Redesigning a minibinder against a folate pathway pyrophosphokinase

An alanine on a short target helix was the most distinctive residue of this site: small as it is, both binding helices of the starting design reached for it. The target was 2-amino-4-hydroxy-6-hydroxymethyldihydropteridine pyrophosphokinase from Rhodospirillales, and the binder was an 84-residue helical miniprotein. All structures and changes in binding described here came from computation, and none from experiment.

Target sequence: MIYLAIGSNLPTIEYGGARDNCEAALEQLERVGISVLKRSRWYITAPLPASEQPDYVNGAAACRSDLSPHDLLRACQEIELIMGRARSSDRNAARTIDIDIVDWDGVRISGPELEIPHPRLAERLFVLNPLRDIAPHWRHPVTGISIDDLLAALGDSQEISLYT

Starting binder sequence: MKLSKEEREELAAREAAKRMVRLLKEAKELIEKKLKGGKEYRDIAKVLDQFAKNFKKLPKSERKEFARQFEAFVDGLIERYERQ

Modelled complex:
Amino acid sequence: MIYLAIGSNLPTIEYGGARDNCEAALEQLERVGISVLKRSRWYITAPLPASEQPDYVNGAAACRSDLSPHDLLRACQEIELIMGRARSSDRNAARTIDIDIVDWDGVRISGPELEIPHPRLAERLFVLNPLRDIAPHWRHPVTGISIDDLLAALGDSQEISLYT
Amino acid sequence: MKLSKEEREELAAREAAKRMVRLLKEAKELIEKKLKGGKEYRDIAKVLDQFAKNFKKLPKSERKEFARQFEAFVDGLIERYERQ
């Protein structure tokens, strides 16, 4: 099972608002042969670190693919590019769409361009909350800490709510 | 002369253990100083204990990466409670 994190905090002309961008990203994954088996609820999260950027819409997807880990990374980067990631005009650029590889069952990579599991996933409510929706029994593959324990340790330290 | 793979793993595991002890002490001192008990304190303390327990079970070859992930967790605690 492959776990992807999806985020957006800018509208697009083609797709709409941040939630519409996230939903379009899931459709783009399917179009390139990455099967989306489960999707989380959408969450509204404040930028971290705090900034003038708009709030994010964040979610996660459980996926399957025959791609290698590096080919999956390239596919995710291509979707980000197609969806207009390069359209930022500000110094503290908000992103049209971000697609990150959070974890991949049976895969451990520690390289300069790709790290699996994601090195900072255990400290991010905007990753862990959606991940719990799709994988409630998930444990951190390196530390063995349960997703519920990681969430409890973070508490309400980061501003996050369900998209309603 | 180069160290063998096993010798490098043993050195890395020793350094990881020292790092774990230092980080656990730092994290414990932080939450004792910044929190007045209650649910938040107990939740973090439980997770710190679980990290220590899981580290002791690991083969030496996996300890370096574990300590790195734990350091990221402790860095998050420091940012949350010592920032500002």

That alanine was the target's A153, in a helix with D149, A152 and L154. Nearby target loops supplied a largely nonpolar patch (H140, V142, T143 and I145) and a charged edge around E115. The binder's helix 2 ran from the target helix toward T143, while its helix 3 spanned from E115 and V142 to S157. Below, residues numbered above 100 belong to the target and all others to the binder.

1. Owing to E65->V and Q69->V, the complex was predicted to weaken greatly. On binder helix 3, E65 had rested against the target's V142, close to the like charge of E115, and Q69 had covered H140, V142 and T143. The mutant could not be placed reliably on the target. Valine is short and a mediocre helix former, so lost reach or a less stable helix might have outweighed any relief of repulsion.

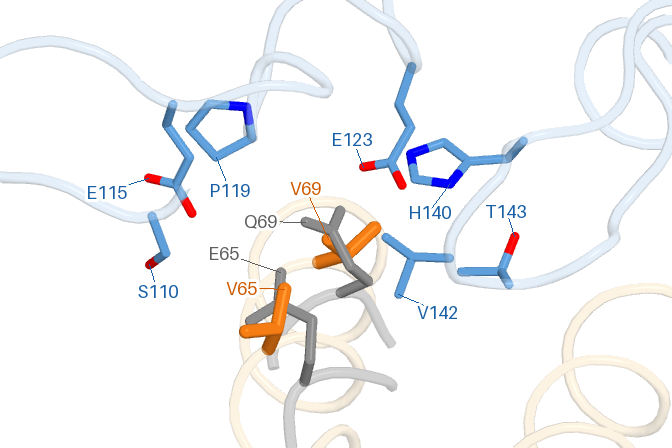
Q69->V and E65->V near the target's E115, H140, V142 and T143, with old side chains in gray, new ones in orange and target residues in blue. Each close-up shows one of several predicted models, with close polar atoms joined by dashes; the text counts only contacts that most of the models share.

2. The N54->Q, F73->Y variant engaged the target far less strongly in the prediction than the starting design did. The binder's N54 had hydrogen bonded to the backbone of T143, and F73 had leaned on A153. No trustworthy binding mode emerged. An extra methylene could have pushed the amide out of register, or the tyrosine hydroxyl could have lacked a partner, but the pair did not distinguish these possibilities.

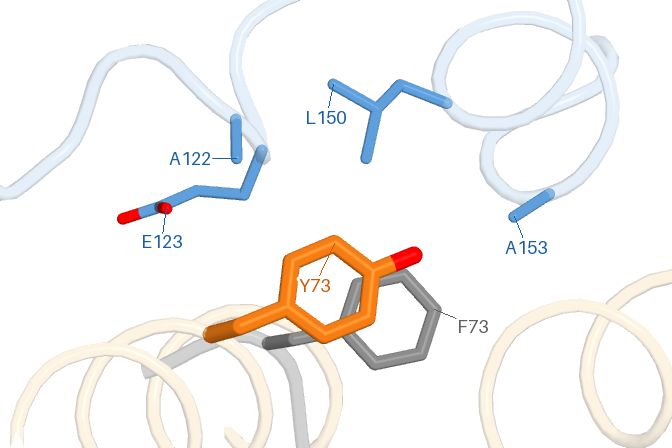
F73->Y with the target's A122, E123, L150 and A153.

3. Following D43->N and R80->F, the modelled complex showed severely impaired binding. The binder's D43 had lain against A152, while R80 had contacted L154 and S157 and hydrogen bonded to both S157 and the A153 backbone. The mutant's position was too uncertain to interpret. Phenylalanine cannot supply those hydrogen bonds, a plausible cost, although the substitution at 43 may also have contributed.

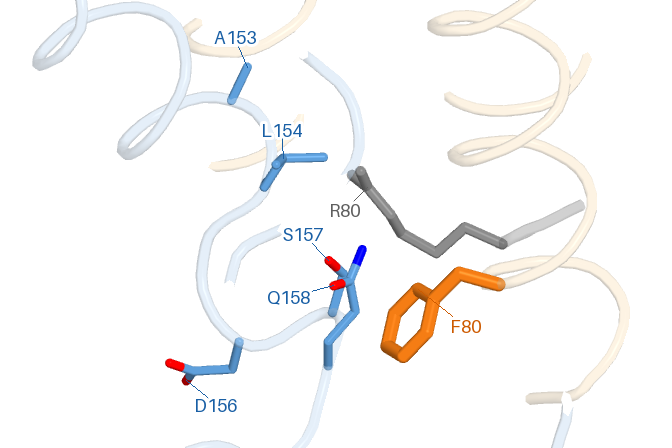
R80->F beside the target's A153, L154, S157 and Q158.

4. The I44->N form of the binder was predicted to grip the target more tightly, and became the best design so far. Isoleucine had offered A153 only nonpolar contact. Asparagine kept touching it and added a hydrogen bond to its backbone, while the binder's R80 gave up its own bond there. Carbonyls near the end of a helix often lack partners, and a short amide was probably well placed to satisfy this one.

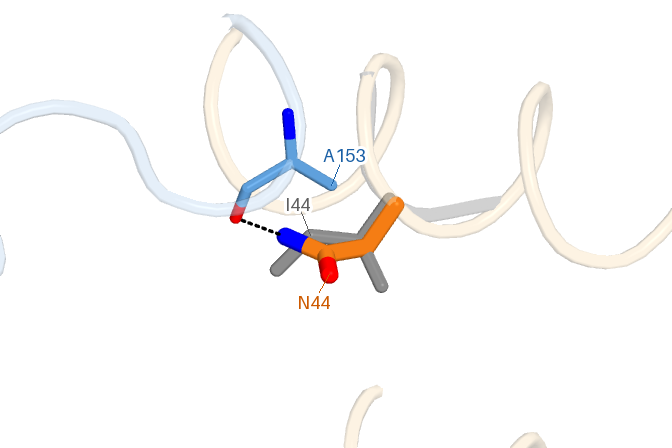
I44->N next to the target's A153.

5. With D43->M and G76->Y, the computed complex weakened sharply. The binder's D43 had touched A152, whereas G76 had made no lasting contact, and the mutant found no convincing place on the target. A tyrosine may have needed room that the glycine had left between helix 3 and the target, though methionine's part could not be separated out.

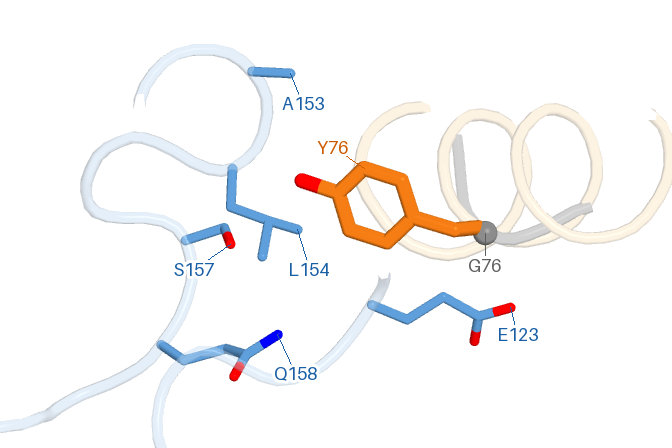
G76->Y, overlaid on the earlier design's pose, with the target's E123, A153, L154, S157 and Q158.

6. The D43->S variant was predicted to engage the target more strongly than the best design so far, and replaced it. Serine sat against the target's A152 just as aspartate had. The only new feature was an apparently unfavorable approach of the binder's E40 to the target's D156, so the contacts did not explain the gain. Shedding a negative charge near D149 and D156 may have helped in this particular background.

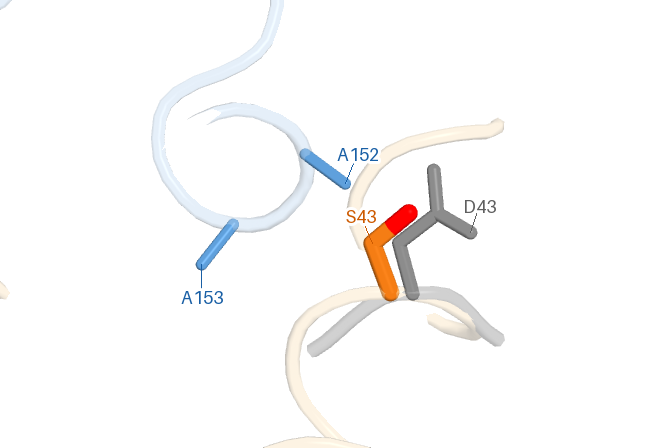
D43->S beside the target's A152 and A153.

7. Following E40->Q and Q69->H, the complex showed improved predicted binding, and both substitutions were carried forward. The binder's Q40 removed the like-charge pairing with D156 and hydrogen bonded to the backbone of A153 and L154. H69 lay against the target's H140 and V142, as glutamine had. Nearby, the binder's E65 traded its proximity to E115 for a salt bridge with R108, and R68 gained a hydrogen bond to S110. Turning a repelled carboxylate into a hydrogen bond donor was an attractive explanation, but neither substitution was tested alone.

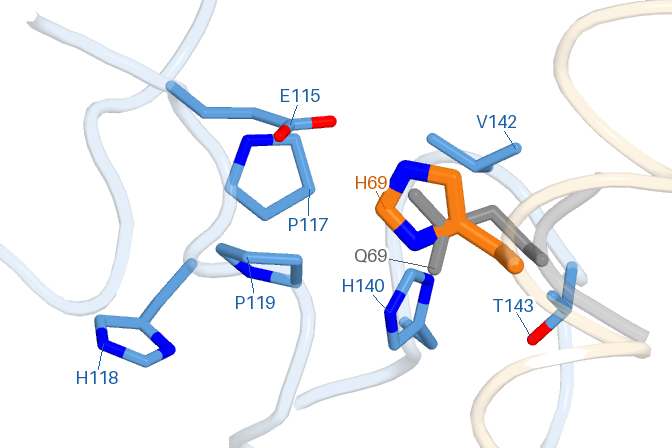
Q69->H among the target's E115, P119, H140, V142 and T143.

8. The S43->D, K46->P form was expected to hold the target much less tightly than the best design so far. Binder position 43 lost its contact with A152, and the salt bridge from K46 to D149 disappeared. F73 settled against A122, E123 and L154 while R80 left L154, suggesting a shifted binder. Proline, which both removes the charge and disrupts helical hydrogen bonding, was the likelier culprit.

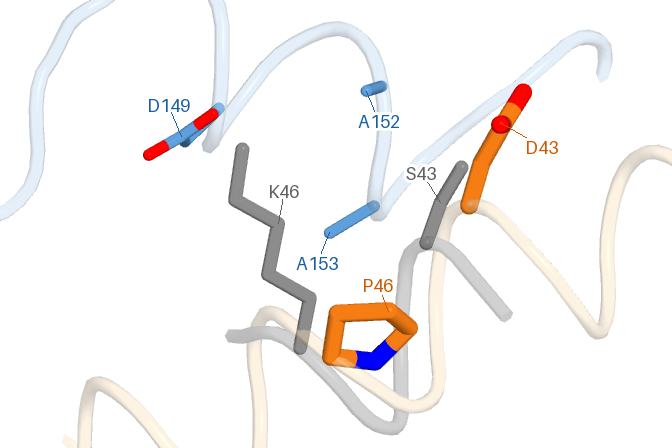
S43->D and K46->P opposite the target's D149, A152 and A153.

9. Owing to E65->K and Y81->E, the predicted complex became much weaker. Lysine still reached the target's V142, but put a positive charge where E65 had paired with R108. The binder's Y81 had only grazed A153, L154 and S157, and glutamate made no persistent contact. A new hydrogen bond from Q40 to the A152 backbone did not compensate. Either the charge reversal or the loss of the ring could have mattered.

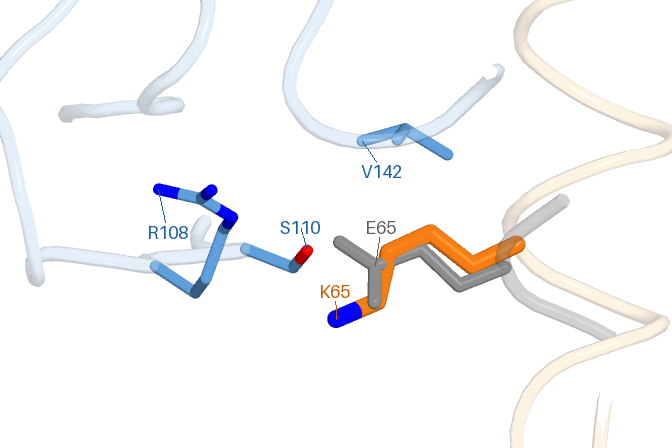
E65->K with the target's R108, S110 and V142.

10. The E65->Y, R80->S variant engaged the target far more weakly in the model than the best design so far did. Tyrosine retained the contact with V142 but not the salt bridge to R108. Serine exchanged arginine's contact with L154 for a hydrogen bond to Q158, and the binder's F73 moved onto A122. Both ends of the helix 3 footprint had lost a long, charged side chain, and the damage could not be assigned to just one.

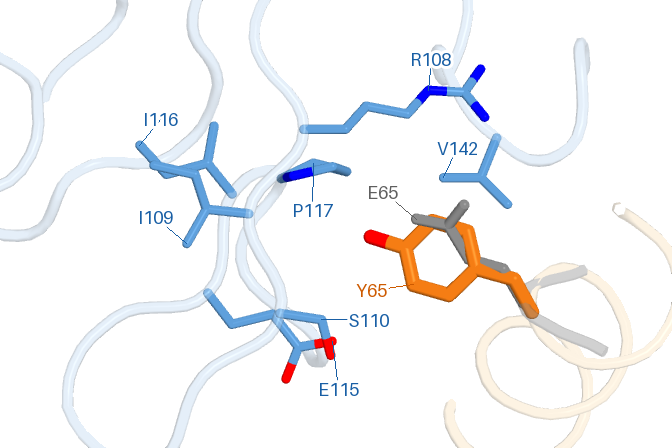
E65->Y near the target's R108, E115, P117 and V142.

11. Following R80->K, computed binding was impaired, and arginine was retained. Lysine still lay against the target's L154 and even hydrogen bonded to its backbone. The binder's F73 also gained contact with L154, and Y81 bonded to the A153 backbone. These additions did not account for the decline. Since the charge was conserved, arginine's longer reach or flat guanidinium group may have been what suited this position.

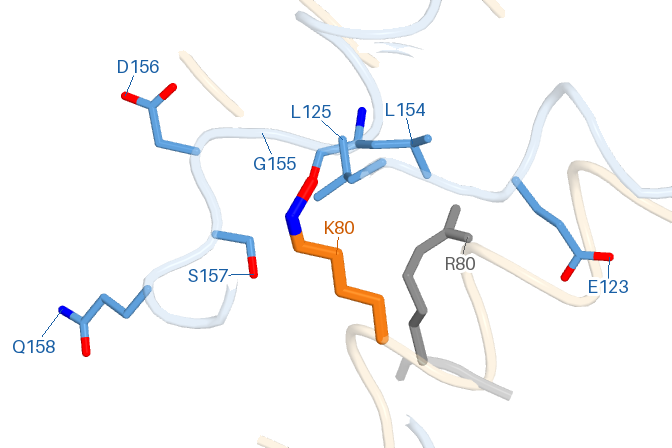
R80->K with the target's E123, L154, D156 and S157.

12. The A72->I, F73->W form was predicted to grip the target more tightly and took over as the best design so far. The binder's A72 had merely brushed P119 and E123, and F73 had been only loosely against A122, L150 and A153. Now isoleucine rested on P119 and R120, and tryptophan on A122. K46 also drew closer against D149, while E65 lost its salt bridge to R108, which was evidently dispensable here. The larger pair probably filled slack beneath helix 3, with their individual shares unknown.

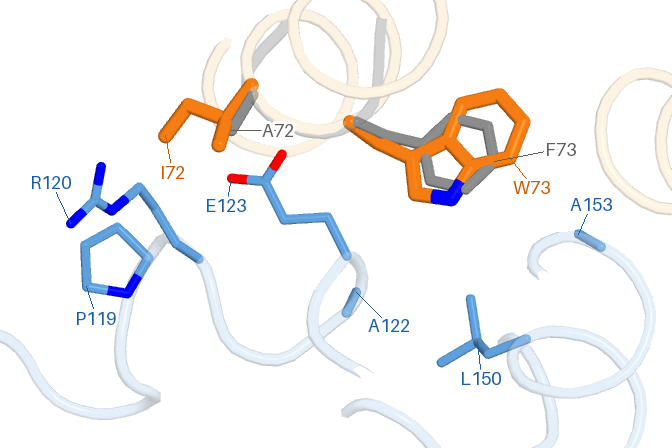
F73->W and A72->I against the target's P119, R120, A122 and L150.

13. With Q50->K, the complex was predicted to remain about as stable as before, and the substitution was not kept. The binder's glutamine had only skimmed I145. Lysine leaned on D149 and formed a salt bridge with it, but K46 lost its own snug contact there. The lysines seemed to share one carboxylate, with little net benefit.

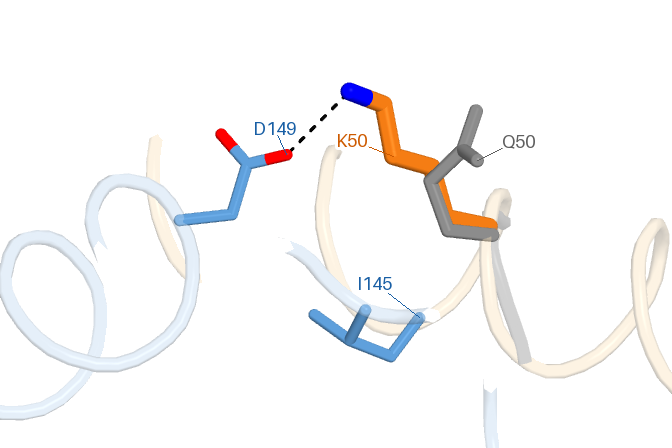
Q50->K beside the target's I145 and D149.

14. The A45->M, E82->A variant engaged the target about as strongly in the prediction as the best design so far, which stood. Neither binder position had a stable target contact before or after. Elsewhere, Q40 switched its hydrogen bond from the A153 backbone to D156, E65 regained R108, and W73 slipped off A122. The result fitted substitutions lying outside the interface, and suggested some play in those contacts.

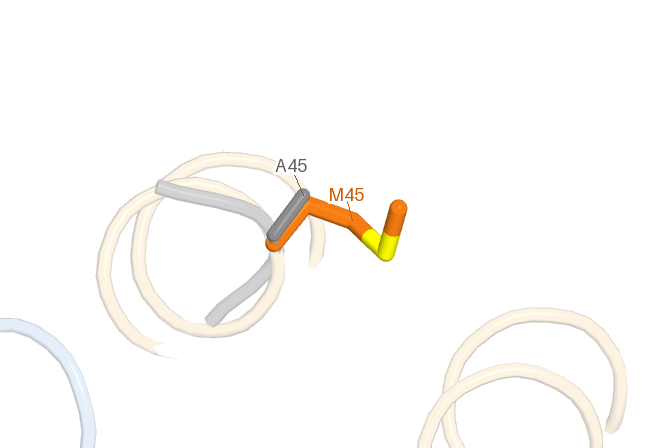
A45->M, with no target residue near enough to be drawn.

15. Following S43->D and I72->A, modelled binding was essentially unchanged, and neither reversion was kept. Aspartate still touched A152, while alanine lost the firm contact with P119 and R120. The binder meanwhile gained a Q40 hydrogen bond to the L154 backbone, a Q50 contact with I145 and the E65 salt bridge to R108. These may have offset the losses. In this background S43 and I72 were not essential, hinting that W73 had mattered more in mutant 12.

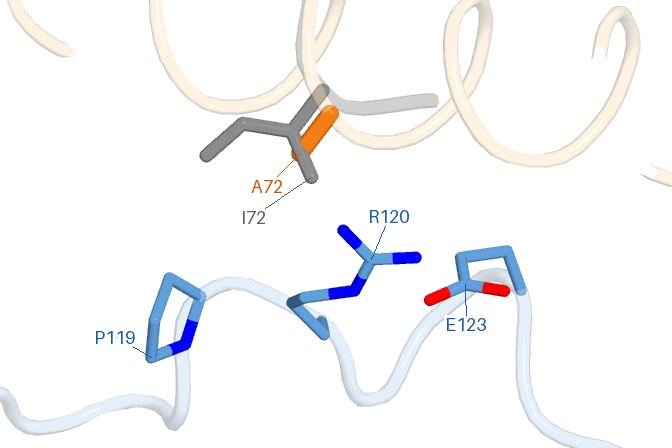
I72->A near the target's P119, R120 and E123.

The best design overall was mutant 12, carrying E40->Q, D43->S, I44->N, Q69->H, A72->I and F73->W. Its interface was modelled with confidence, and its predicted binding was far better than that of the starting design.

Final binder sequence: MKLSKEEREELAAREAAKRMVRLLKEAKELIEKKLKGGKQYRSNAKVLDQFAKNFKKLPKSERKEFARHFEIWVDGLIERYERQ

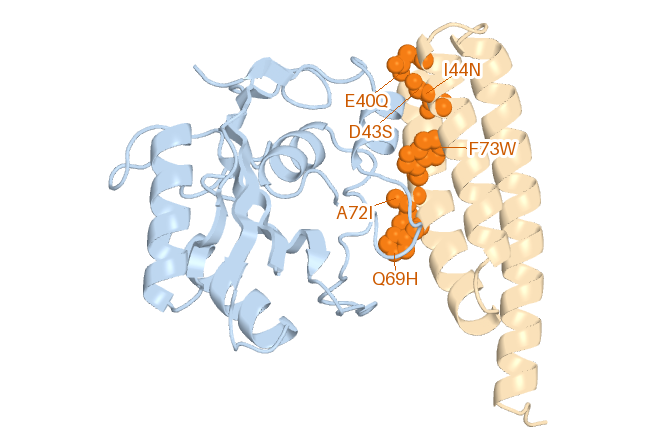
The whole final complex, with the target in pale blue, the binder in pale orange and side chains that differ from the start as orange spheres.

On binder helix 2, the predictions favored neutral amides directed at the target's A153 backbone: asparagine at 44, supported by a single substitution, and glutamine at 40, supported as part of a pair. Serine at 43 helped once, although aspartate was later tolerated. K46 paired with D149, and another lysine added nothing. V47 on D149 and A153, F51 on T143 and I145, and F66 on V142 and T143 provided nonpolar contact but were never varied, while N54 bonded to the T143 backbone.

On helix 3, the predictions favored H69 against H140 and V142, R68 reaching S110 and E115, and hydrophobic bulk toward P119, R120 and A122, probably W73 more than I72. Arginine at 80, against L154, was preferred even to lysine. The predictions argued for avoiding proline at 46, a bulky residue at 76, and replacement of N54 or E65, though each of these cautions rested on double mutants.